# Substitutions in a minibinder against a Puccinia lipid transfer protein

A loop tyrosine, flanked by an aspartate and a proline, was the landmark of the binding site on the phosphatidylglycerol/phosphatidylinositol transfer protein from Puccinia. The rest of the site combined strands with loops bearing glycines, charged side chains and a phenylalanine. All structures here were computed, and every statement about binding is a prediction drawn from a modelled interface, not a measurement.

Target sequence: MIYSGISSLIGLLLANSVRSDLIQPPPFLVQSAALVDNQGQPIIPPDISNQVAFTNCPAGDYPVYGNVESMTITPCQKATLGDPCTFVKGNNYTIQFIFTTSLSSNHPRSSIVATGKDGAYAYSGQSFNGCKYASCPVFADRRSAYTYNFHTLASSFDHLTFNLTQDVEGPSMFCAGTPIIFHK

Starting minibinder, 69 residues: QDEDDEGKVVHVSKKELKEVYDLMAEFRSTKKSNTKKKKAIYKKLLKKKKRVRYHISGFNYFLAEAKKE

Modelled complex:
């Protein structure tokens, strides 16, 4: 009954592809898909007070085939719009990116780097499985969300960089960073 | 199994980061025809892989492309 006497592949053929192993979304998902987080929950437009400034990673060492539309940190304490969020050690924060990429991936790789005066840290507790933070597969040319739950145990850094690559050795689907401040 | 539990905080100093970035820049600036020098730089970068693969964005991509020569 794999066919069920029905060409369920009609959707794939009608969508623009004759091969089902291409990394492409089902056609109806591309046309009607809501933006969802890594748990499949619809993304509600963020409160503007939680939006933060970010910088795309510099071009040069590897290609980046995507752009971040917005970055939010919830909660975010800041003195003025445009200031970095002030974090309190020992608290939980939700960091979320809305991005679009020209790449597709079933197994994107995530890396998160914290940097400060004394160099760089690979932040404890991160997963390199990008499907922990994004809804997989990630589809080309479709808005996607990347969500990281950040528990602040260390406070010796002042910048976070997030990089989601197509695979272990692939180019970036997005790469962006933001300055941060720790209270006290 | 949750790989998040296997991660340790690994610190890489500014000096070591600069050394690796300088090697990457030297690799890029070395002409393709100078295969002996490019191979020597690649070997140095490969030795750094375990130390910096999490700390330099795109390092794995850079190494994969560099290996192709």
């Amino acid at each position: 009954m794999i066919y069920s006497g029905i060409s369920s592949l009609i959707g794939l053929l009608l969508a623009n592809s004759v091969r089902s192993d291409l990394i492409q979304p089902p056609p109806f998902l591309v046309q009607s898909a809501a933006l969802v987080d890594n748990q499949g929950q619809p993304i509600i437009p963020p409160d503007i007070s939680n939006q933060v400034a970010f910088t795309n990673c510099p071009a040069g060492d590897y290609p980046v085939y995507g752009n971040v539309e917005s970055m939010t940190i919830t909660p975010c304490q800041k003195a003025t719009l445009g200031d970095p969020c002030t974090f309190v050690k020992g608290n939980n924060y939700t960091i979320q990116f809305i991005f679009t990429t020209s790449l597709s991936s079933n197994h994107p790789r995530s890396s998160i780097v914290a940097t400060g005066k004394d160099g760089a840290y690979a932040y404890s507790g991160q997963s390199f499985n990008g499907c922990k933070y994004a809804s997989c597969p990630v589809f080309a040319d479709r808005r996607s969300a990347y969500t990281y739950n950040f528990h602040t145990l260390a406070s010796s850094f002042d910048h976070l960089t997030f990089n989601l690559t197509q695979d272990v050795e692939g180019p970036s689907m997005f790469c962006a960073g933001t300055p941060i401040i720790f209270h006290k | 199994q949750d790989e998040d539990d296997e991660g340790k905080v690994v610190h890489v100093s500014k000096k070591e980061l600069k050394e690796v970035y300088d090697l990457m820049a030297e690799f890029r600036s070395t002409k393709k025809s100078n295969t002996k020098k490019k191979k020597a730089i690649y070997k140095k970068l490969l030795k750094k892989k375990k130390r910096v693969r999490y700390h330099i964005s795109g390092f794995n991509y850079f190494l994969a492309e560099a290996k192709k020569e």

In the starting model, binder residues Val10 and Val12 made backbone hydrogen bonds with the target strand running from Ala120 to Ala122. The binder's first helix reached target Asp61, while its third helix lay against target Tyr62, Pro63 and the loop from Val168 to Pro171. Each design was made from the running best, initially this starting sequence, and compared with it.

## Histidine in place of Leu17

Leu17, in the binder's first helix, rested against target Gly119 and Ala120. With histidine in its place, predicted binding was reduced, and leucine stayed. The histidine still touched Ala120 but no longer reached Gly119. These small residues probably formed a shallow patch better covered by an aliphatic side chain than by a polar ring.

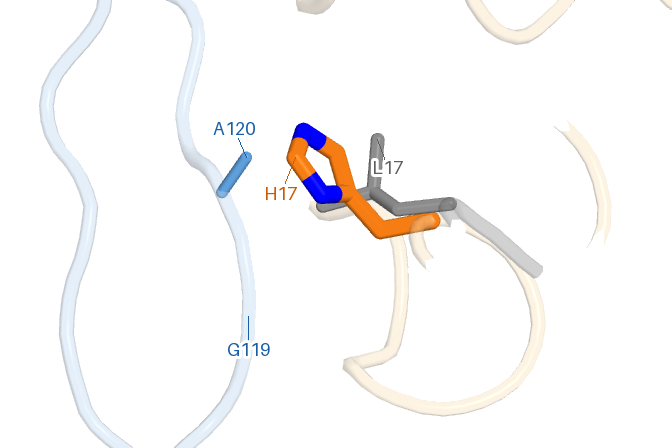
Histidine in place of binder Leu17 near target Gly119 and Ala120, with the old side chain gray, the new one orange and target residues blue. Here and below, any dashes link polar atoms that lie close in one sampled model; the discussion ignores those that don't recur across predictions.

## Isoleucine in place of Asn60

Binder Asn60, in the third helix, hydrogen-bonded to the backbone of target Val168 and touched Glu169. Isoleucine here gave a far poorer predicted binder and was set aside. The complex could not be modelled with confidence, so no contacts explained the loss. One possibility was shape: isoleucine branches at its beta carbon, and bulk so near a helical backbone can crowd a close interface.

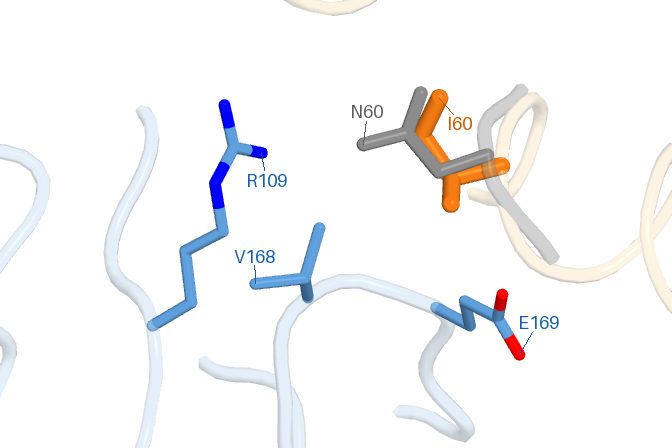
Isoleucine in place of binder Asn60, with target Arg109, Val168 and Glu169.

## Tryptophan in place of Tyr61

The neighbouring binder residue, Tyr61, lay between target loops, touching Tyr62 and Pro63 on one and Glu169, Gly170 and Pro171 on the other. Tryptophan left predicted binding essentially unchanged, and tyrosine was retained. The indole kept Tyr62, Pro63 and Glu169 but gave up Gly170 and Pro171. A different aromatic ring could apparently span the loops about as well.

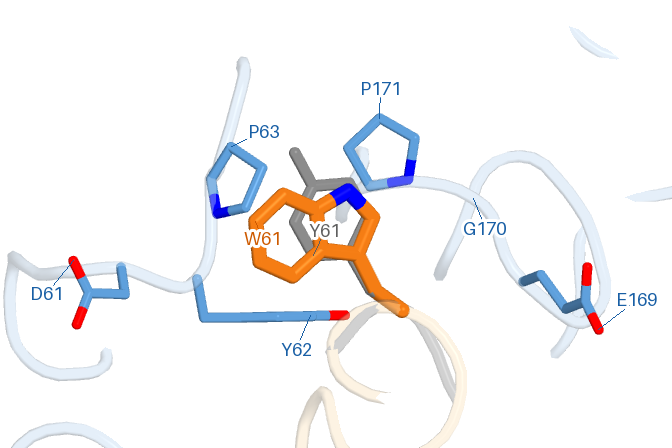
Tryptophan in place of binder Tyr61 near target Tyr62, Pro63 and Glu169 to Pro171, with the old binder laid onto the new pose.

## Proline in place of Ser57

Ser57 sat in the binder loop before the third helix, against target Tyr62. When proline replaced it, predicted affinity rose, and this design became the running best. Pro57 kept the contact with Tyr62 and also reached target Cys175. Proline offers a nonpolar ring that sits well against aromatic side chains, and it restricts backbone rotation, so better packing and a stiffer loop may both have contributed.

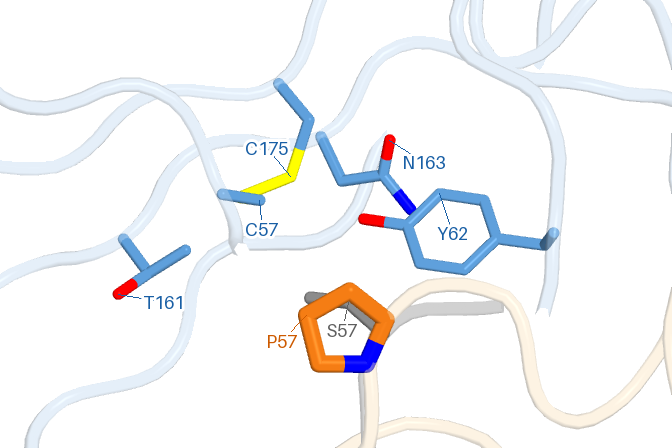
Proline in place of binder Ser57, with target Cys57, Tyr62, Thr161, Asn163 and Cys175.

## Arginine in place of Met24

Met24, in the binder's first helix, leaned on target Asp61. Arginine was predicted to be tolerated, with no clear gain, and was not carried forward. It kept the contact and formed a salt bridge with Asp61. Elsewhere, binder Lys14 and Arg28 gained hydrogen bonds to the backbones of target Lys117 and Asp61, respectively. These additions did not account for the level result, although an exposed ion pair often does little more than repay the cost of shedding water.

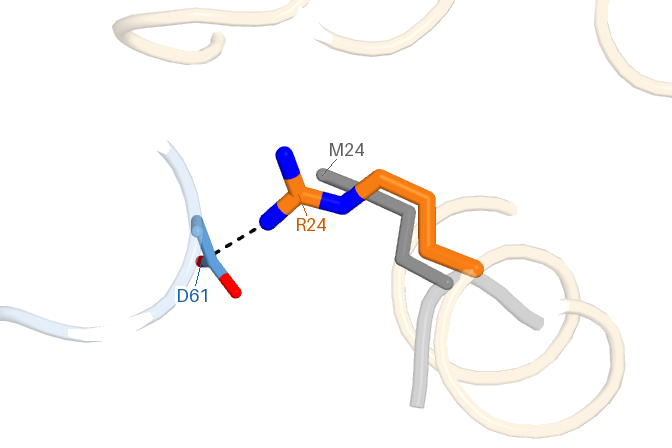
Arginine in place of binder Met24, beside target Asp61.

## Leucine in place of Val10

In the running best, the binder's loop residue Val10 only grazed target Ala120, Tyr121 and Ala122. Substituting leucine improved predicted binding, and Leu10 was carried forward with Pro57. It made a backbone-to-backbone hydrogen bond with Ala122, as valine had in the starting model. Because that bond involves no side-chain atoms, leucine presumably acted indirectly, helping the loop settle along the target strand.

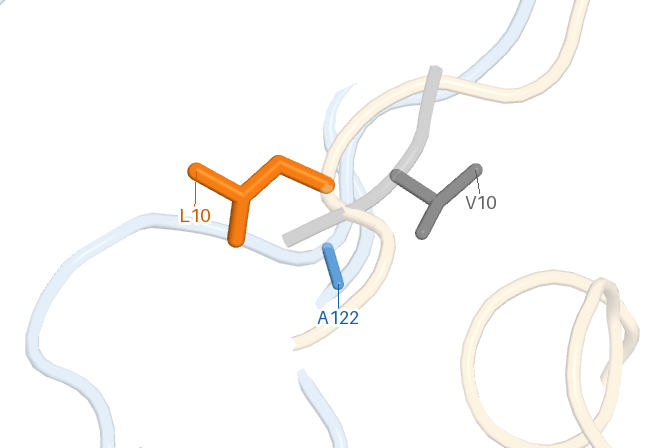
Leucine in place of binder Val10, beside target Ala122.

## Asparagine in place of Tyr61

Binder Tyr61 still reached from target Tyr62 and Pro63 across to Glu169, Gly170 and Pro171. The design with asparagine here was expected to be a weaker binder and was not kept. Asn61 touched Tyr62 and Gly170 and hydrogen-bonded to the Glu169 backbone, but lost Pro63 and Pro171. The polar bond seemingly could not make up for the broad surface of an aromatic ring.

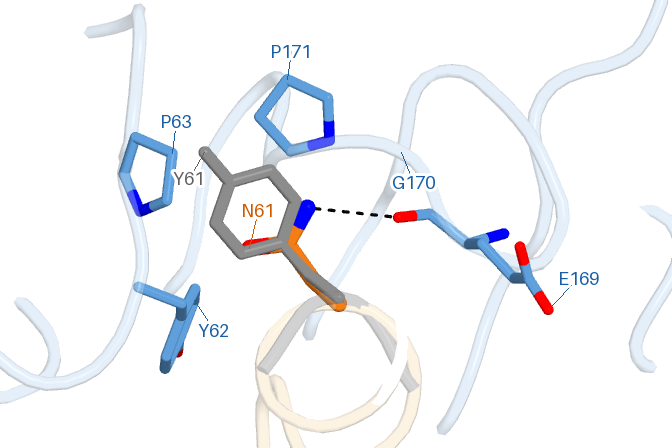
Asparagine in place of binder Tyr61, among target Tyr62, Pro63, Glu169, Gly170 and Pro171.

## Threonine in place of Tyr61

Threonine then replaced the same binder tyrosine, between the target's Tyr62 and Glu169 loops. Predicted affinity fell sharply, and the running best stood. Thr61 touched target Tyr62, Glu169 and Gly170 and hydrogen-bonded to the backbone at Glu169 and Gly170. However, it reached neither Pro63 nor Pro171, and the salt bridge from binder Arg28 to target Asp61 disappeared. Loss of the ring was probably compounded by threonine's beta branch, which suits helices poorly.

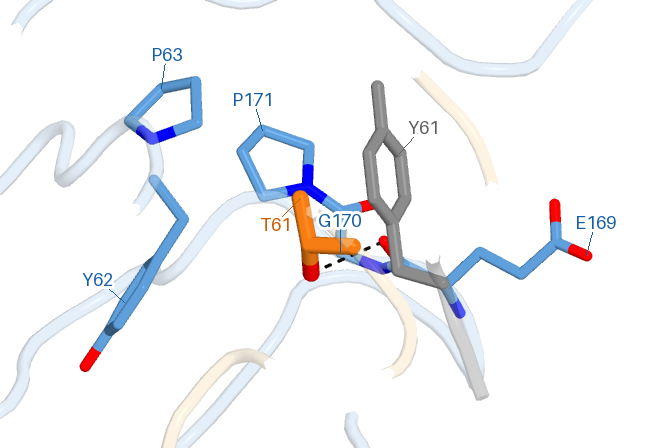
Threonine in place of binder Tyr61, among target Tyr62, Pro63, Glu169, Gly170 and Pro171.

## Arginine in place of Asn60

Arginine was substituted for binder Asn60, which bonded to the target's Val168 backbone and lay against Glu169. The substitution was predicted to be damaging and was dropped. Arg60 touched both residues, but lost the hydrogen bond and formed no salt bridge with the glutamate. Confining a long, charged side chain without pairing its charge may have cost more than the contact returned.

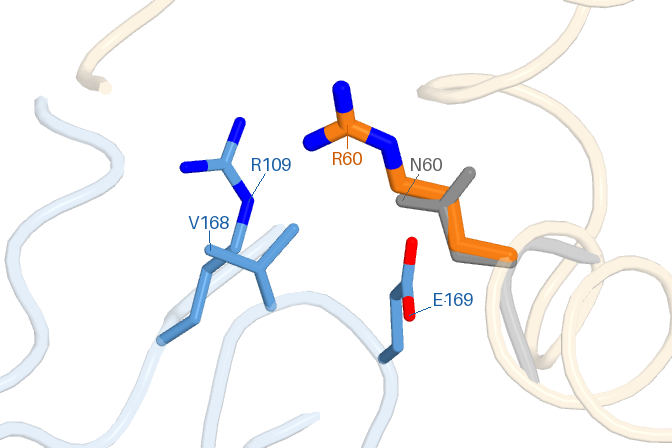
Arginine in place of binder Asn60, with target Arg109, Val168 and Glu169.

## Asparagine in place of Tyr54

Tyr54, in a binder loop, lay against target Phe128. Asparagine at this position made a better predicted binder and joined Leu10 and Pro57 in the running best. Asn54 preserved the Phe128 contact and added a hydrogen bond to target Arg109. An amide oxygen is a good acceptor for arginine, so the smaller residue likely suited this partly aromatic, partly charged patch better.

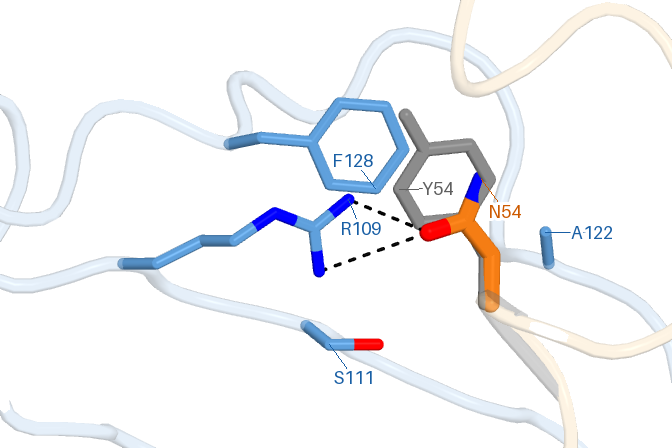
Asparagine in place of binder Tyr54, with target Arg109, Ser111, Ala122 and Phe128.

## Leucine in place of Asn60

Binder Asn60, still bonded to the target's Val168 backbone and touching Glu169, was changed to leucine. Predicted binding was about the same, so asparagine remained. Leu60 rested against both residues without the hydrogen bond, which suggested that nonpolar contact could stand in for it. Leucine is uncharged, unlike arginine, and branches farther from the backbone than isoleucine, which might explain why it fared better than either.

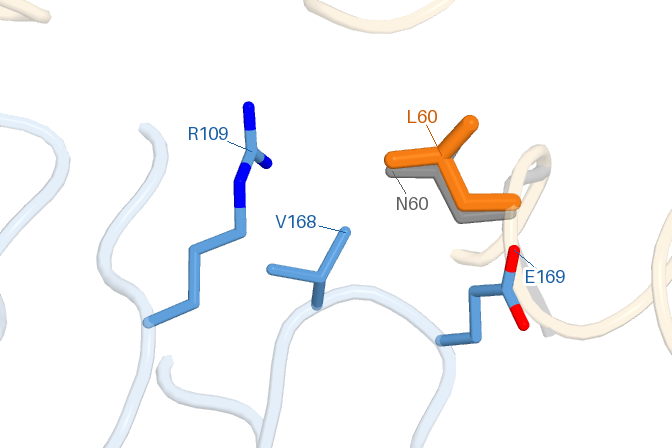
Leucine in place of binder Asn60, with target Arg109, Val168 and Glu169.

## Aspartate in place of His55

The binder's loop residue His55 covered target Ala120, Tyr121 and Ala122 and hydrogen-bonded to the Ala122 backbone. With aspartate instead, predicted binding was greatly reduced, and histidine stayed.

Asp55 kept the hydrogen bond but otherwise lay only against Tyr121. Binder Leu10 and His11 lost their bonds to the backbones of target Ala122 and Asp118, respectively, although binder Lys14 gained a backbone bond with Asp118. A short, charged side chain probably covered the strand poorly and unsettled the binder segment paired with it.

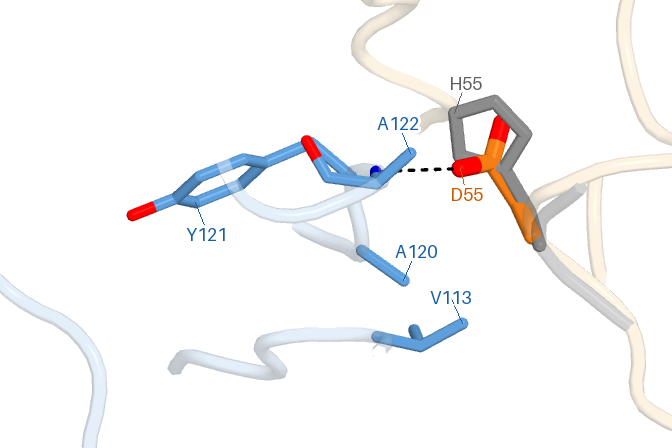
Aspartate in place of binder His55, with target Val113, Ala120, Tyr121 and Ala122.

## Leucine in place of Ser13

Ser13, just before the binder's first helix, made only glancing contact with target Asp118 and Gly119. The leucine design was expected to be a much weaker binder and was discarded. Its placement on the target was too uncertain to supply an explanation. Serine often caps the start of a helix, so the substitution may have disturbed the binder's own structure.

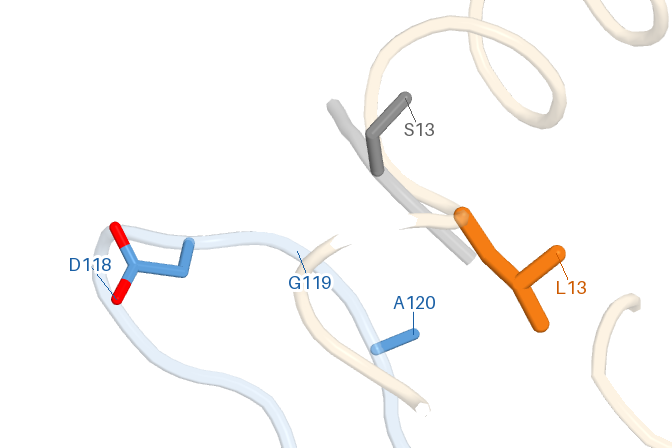
Leucine in place of binder Ser13 near target Asp118, Gly119 and Ala120, with the variant laid onto the earlier design's pose.

## Asparagine in place of Glu3

Glu3, in the binder's amino-terminal loop, touched target Phe128 and Asn129 and hydrogen-bonded to the Asn129 backbone. Predicted affinity held roughly steady with asparagine, which was not adopted. Asn3 had no consistent contact with the target. The glutamate's interactions therefore seemed to contribute little, as is common near a flexible chain end.

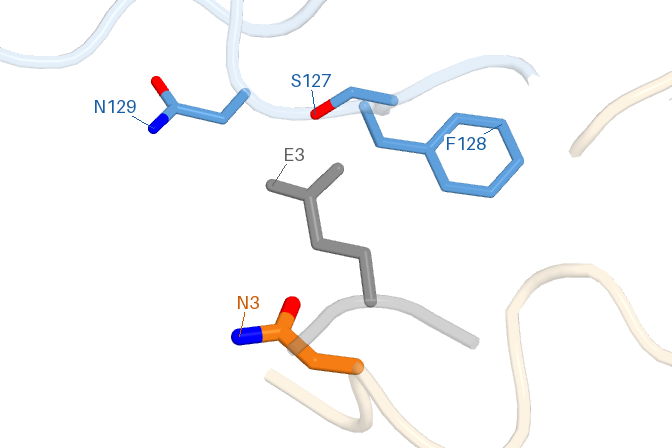
Asparagine in place of binder Glu3, with target Ser127, Phe128 and Asn129.

## Phenylalanine in place of His11

His11, in the binder loop alongside the target strand, touched target Tyr121 and hydrogen-bonded to the Asp118 backbone. Phenylalanine was predicted to be tolerated without advantage, leaving the running best as it was. Phe11 lost the hydrogen bond but contacted Asp118, Gly119 and Tyr121. Binder Lys14 meanwhile gained a backbone bond with target Asp118 and ceased to rest against Lys117. The gains and losses plausibly cancelled.

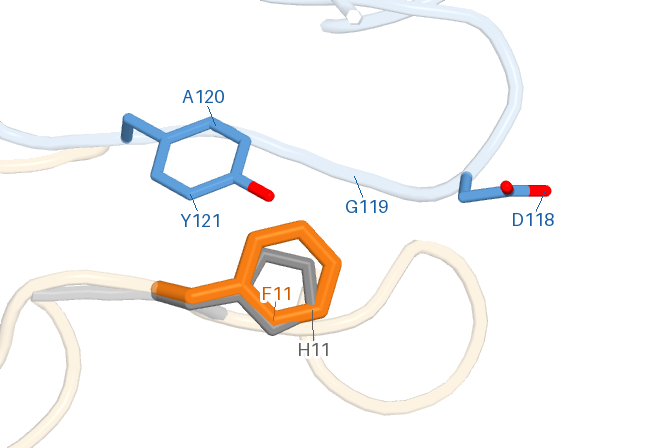
Phenylalanine in place of binder His11 near target Asp118 to Tyr121, with the old binder laid onto the new pose.

## The design with Leu10, Asn54 and Pro57

The best design overall carried leucine in place of Val10, asparagine in place of Tyr54 and proline in place of Ser57. It was a far better predicted binder than the starting sequence, and its interface was modelled with confidence.

Final sequence: QDEDDEGKVLHVSKKELKEVYDLMAEFRSTKKSNTKKKKAIYKKLLKKKKRVRNHIPGFNYFLAEAKKE

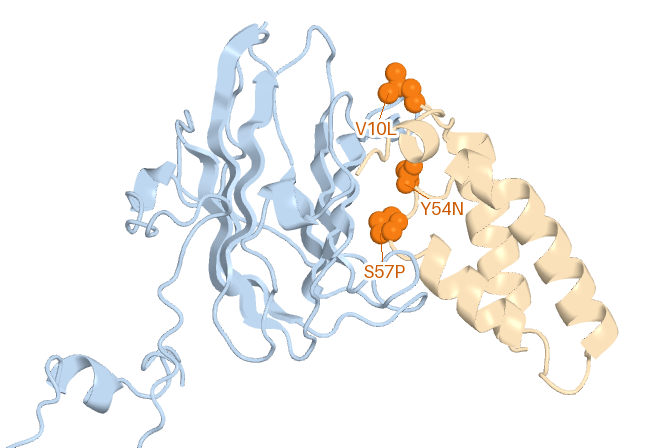
The whole final complex, with the target pale blue, the binder pale orange and the side chains that differ from the start as orange spheres.

## What the predictions favored

Along the target strand, the predictions favored backbone pairing from binder Leu10 and Val12 to target Ala122 and Ala120, with nearby cover from an aliphatic Leu17 and the ring of His55 on the binder. Against target Tyr62, they favored proline at binder position 57 and a large aromatic residue at 61 that also reached target Glu169. A small amide at binder position 54 suited target Arg109 and Phe128, and either asparagine or leucine served at 60. Salt bridges from binder Glu6 to target Arg109 and from binder Arg28 to target Asp61 were present in the final model, though neither binder residue was varied.

The substitutions to avoid, by prediction, were small polar residues at binder position 61, isoleucine or arginine at 60, aspartate at 55, histidine at 17 and leucine at 13. Extra polar bonds did not reliably raise predicted affinity, least of all when they came at the expense of aromatic contact across the target's loops.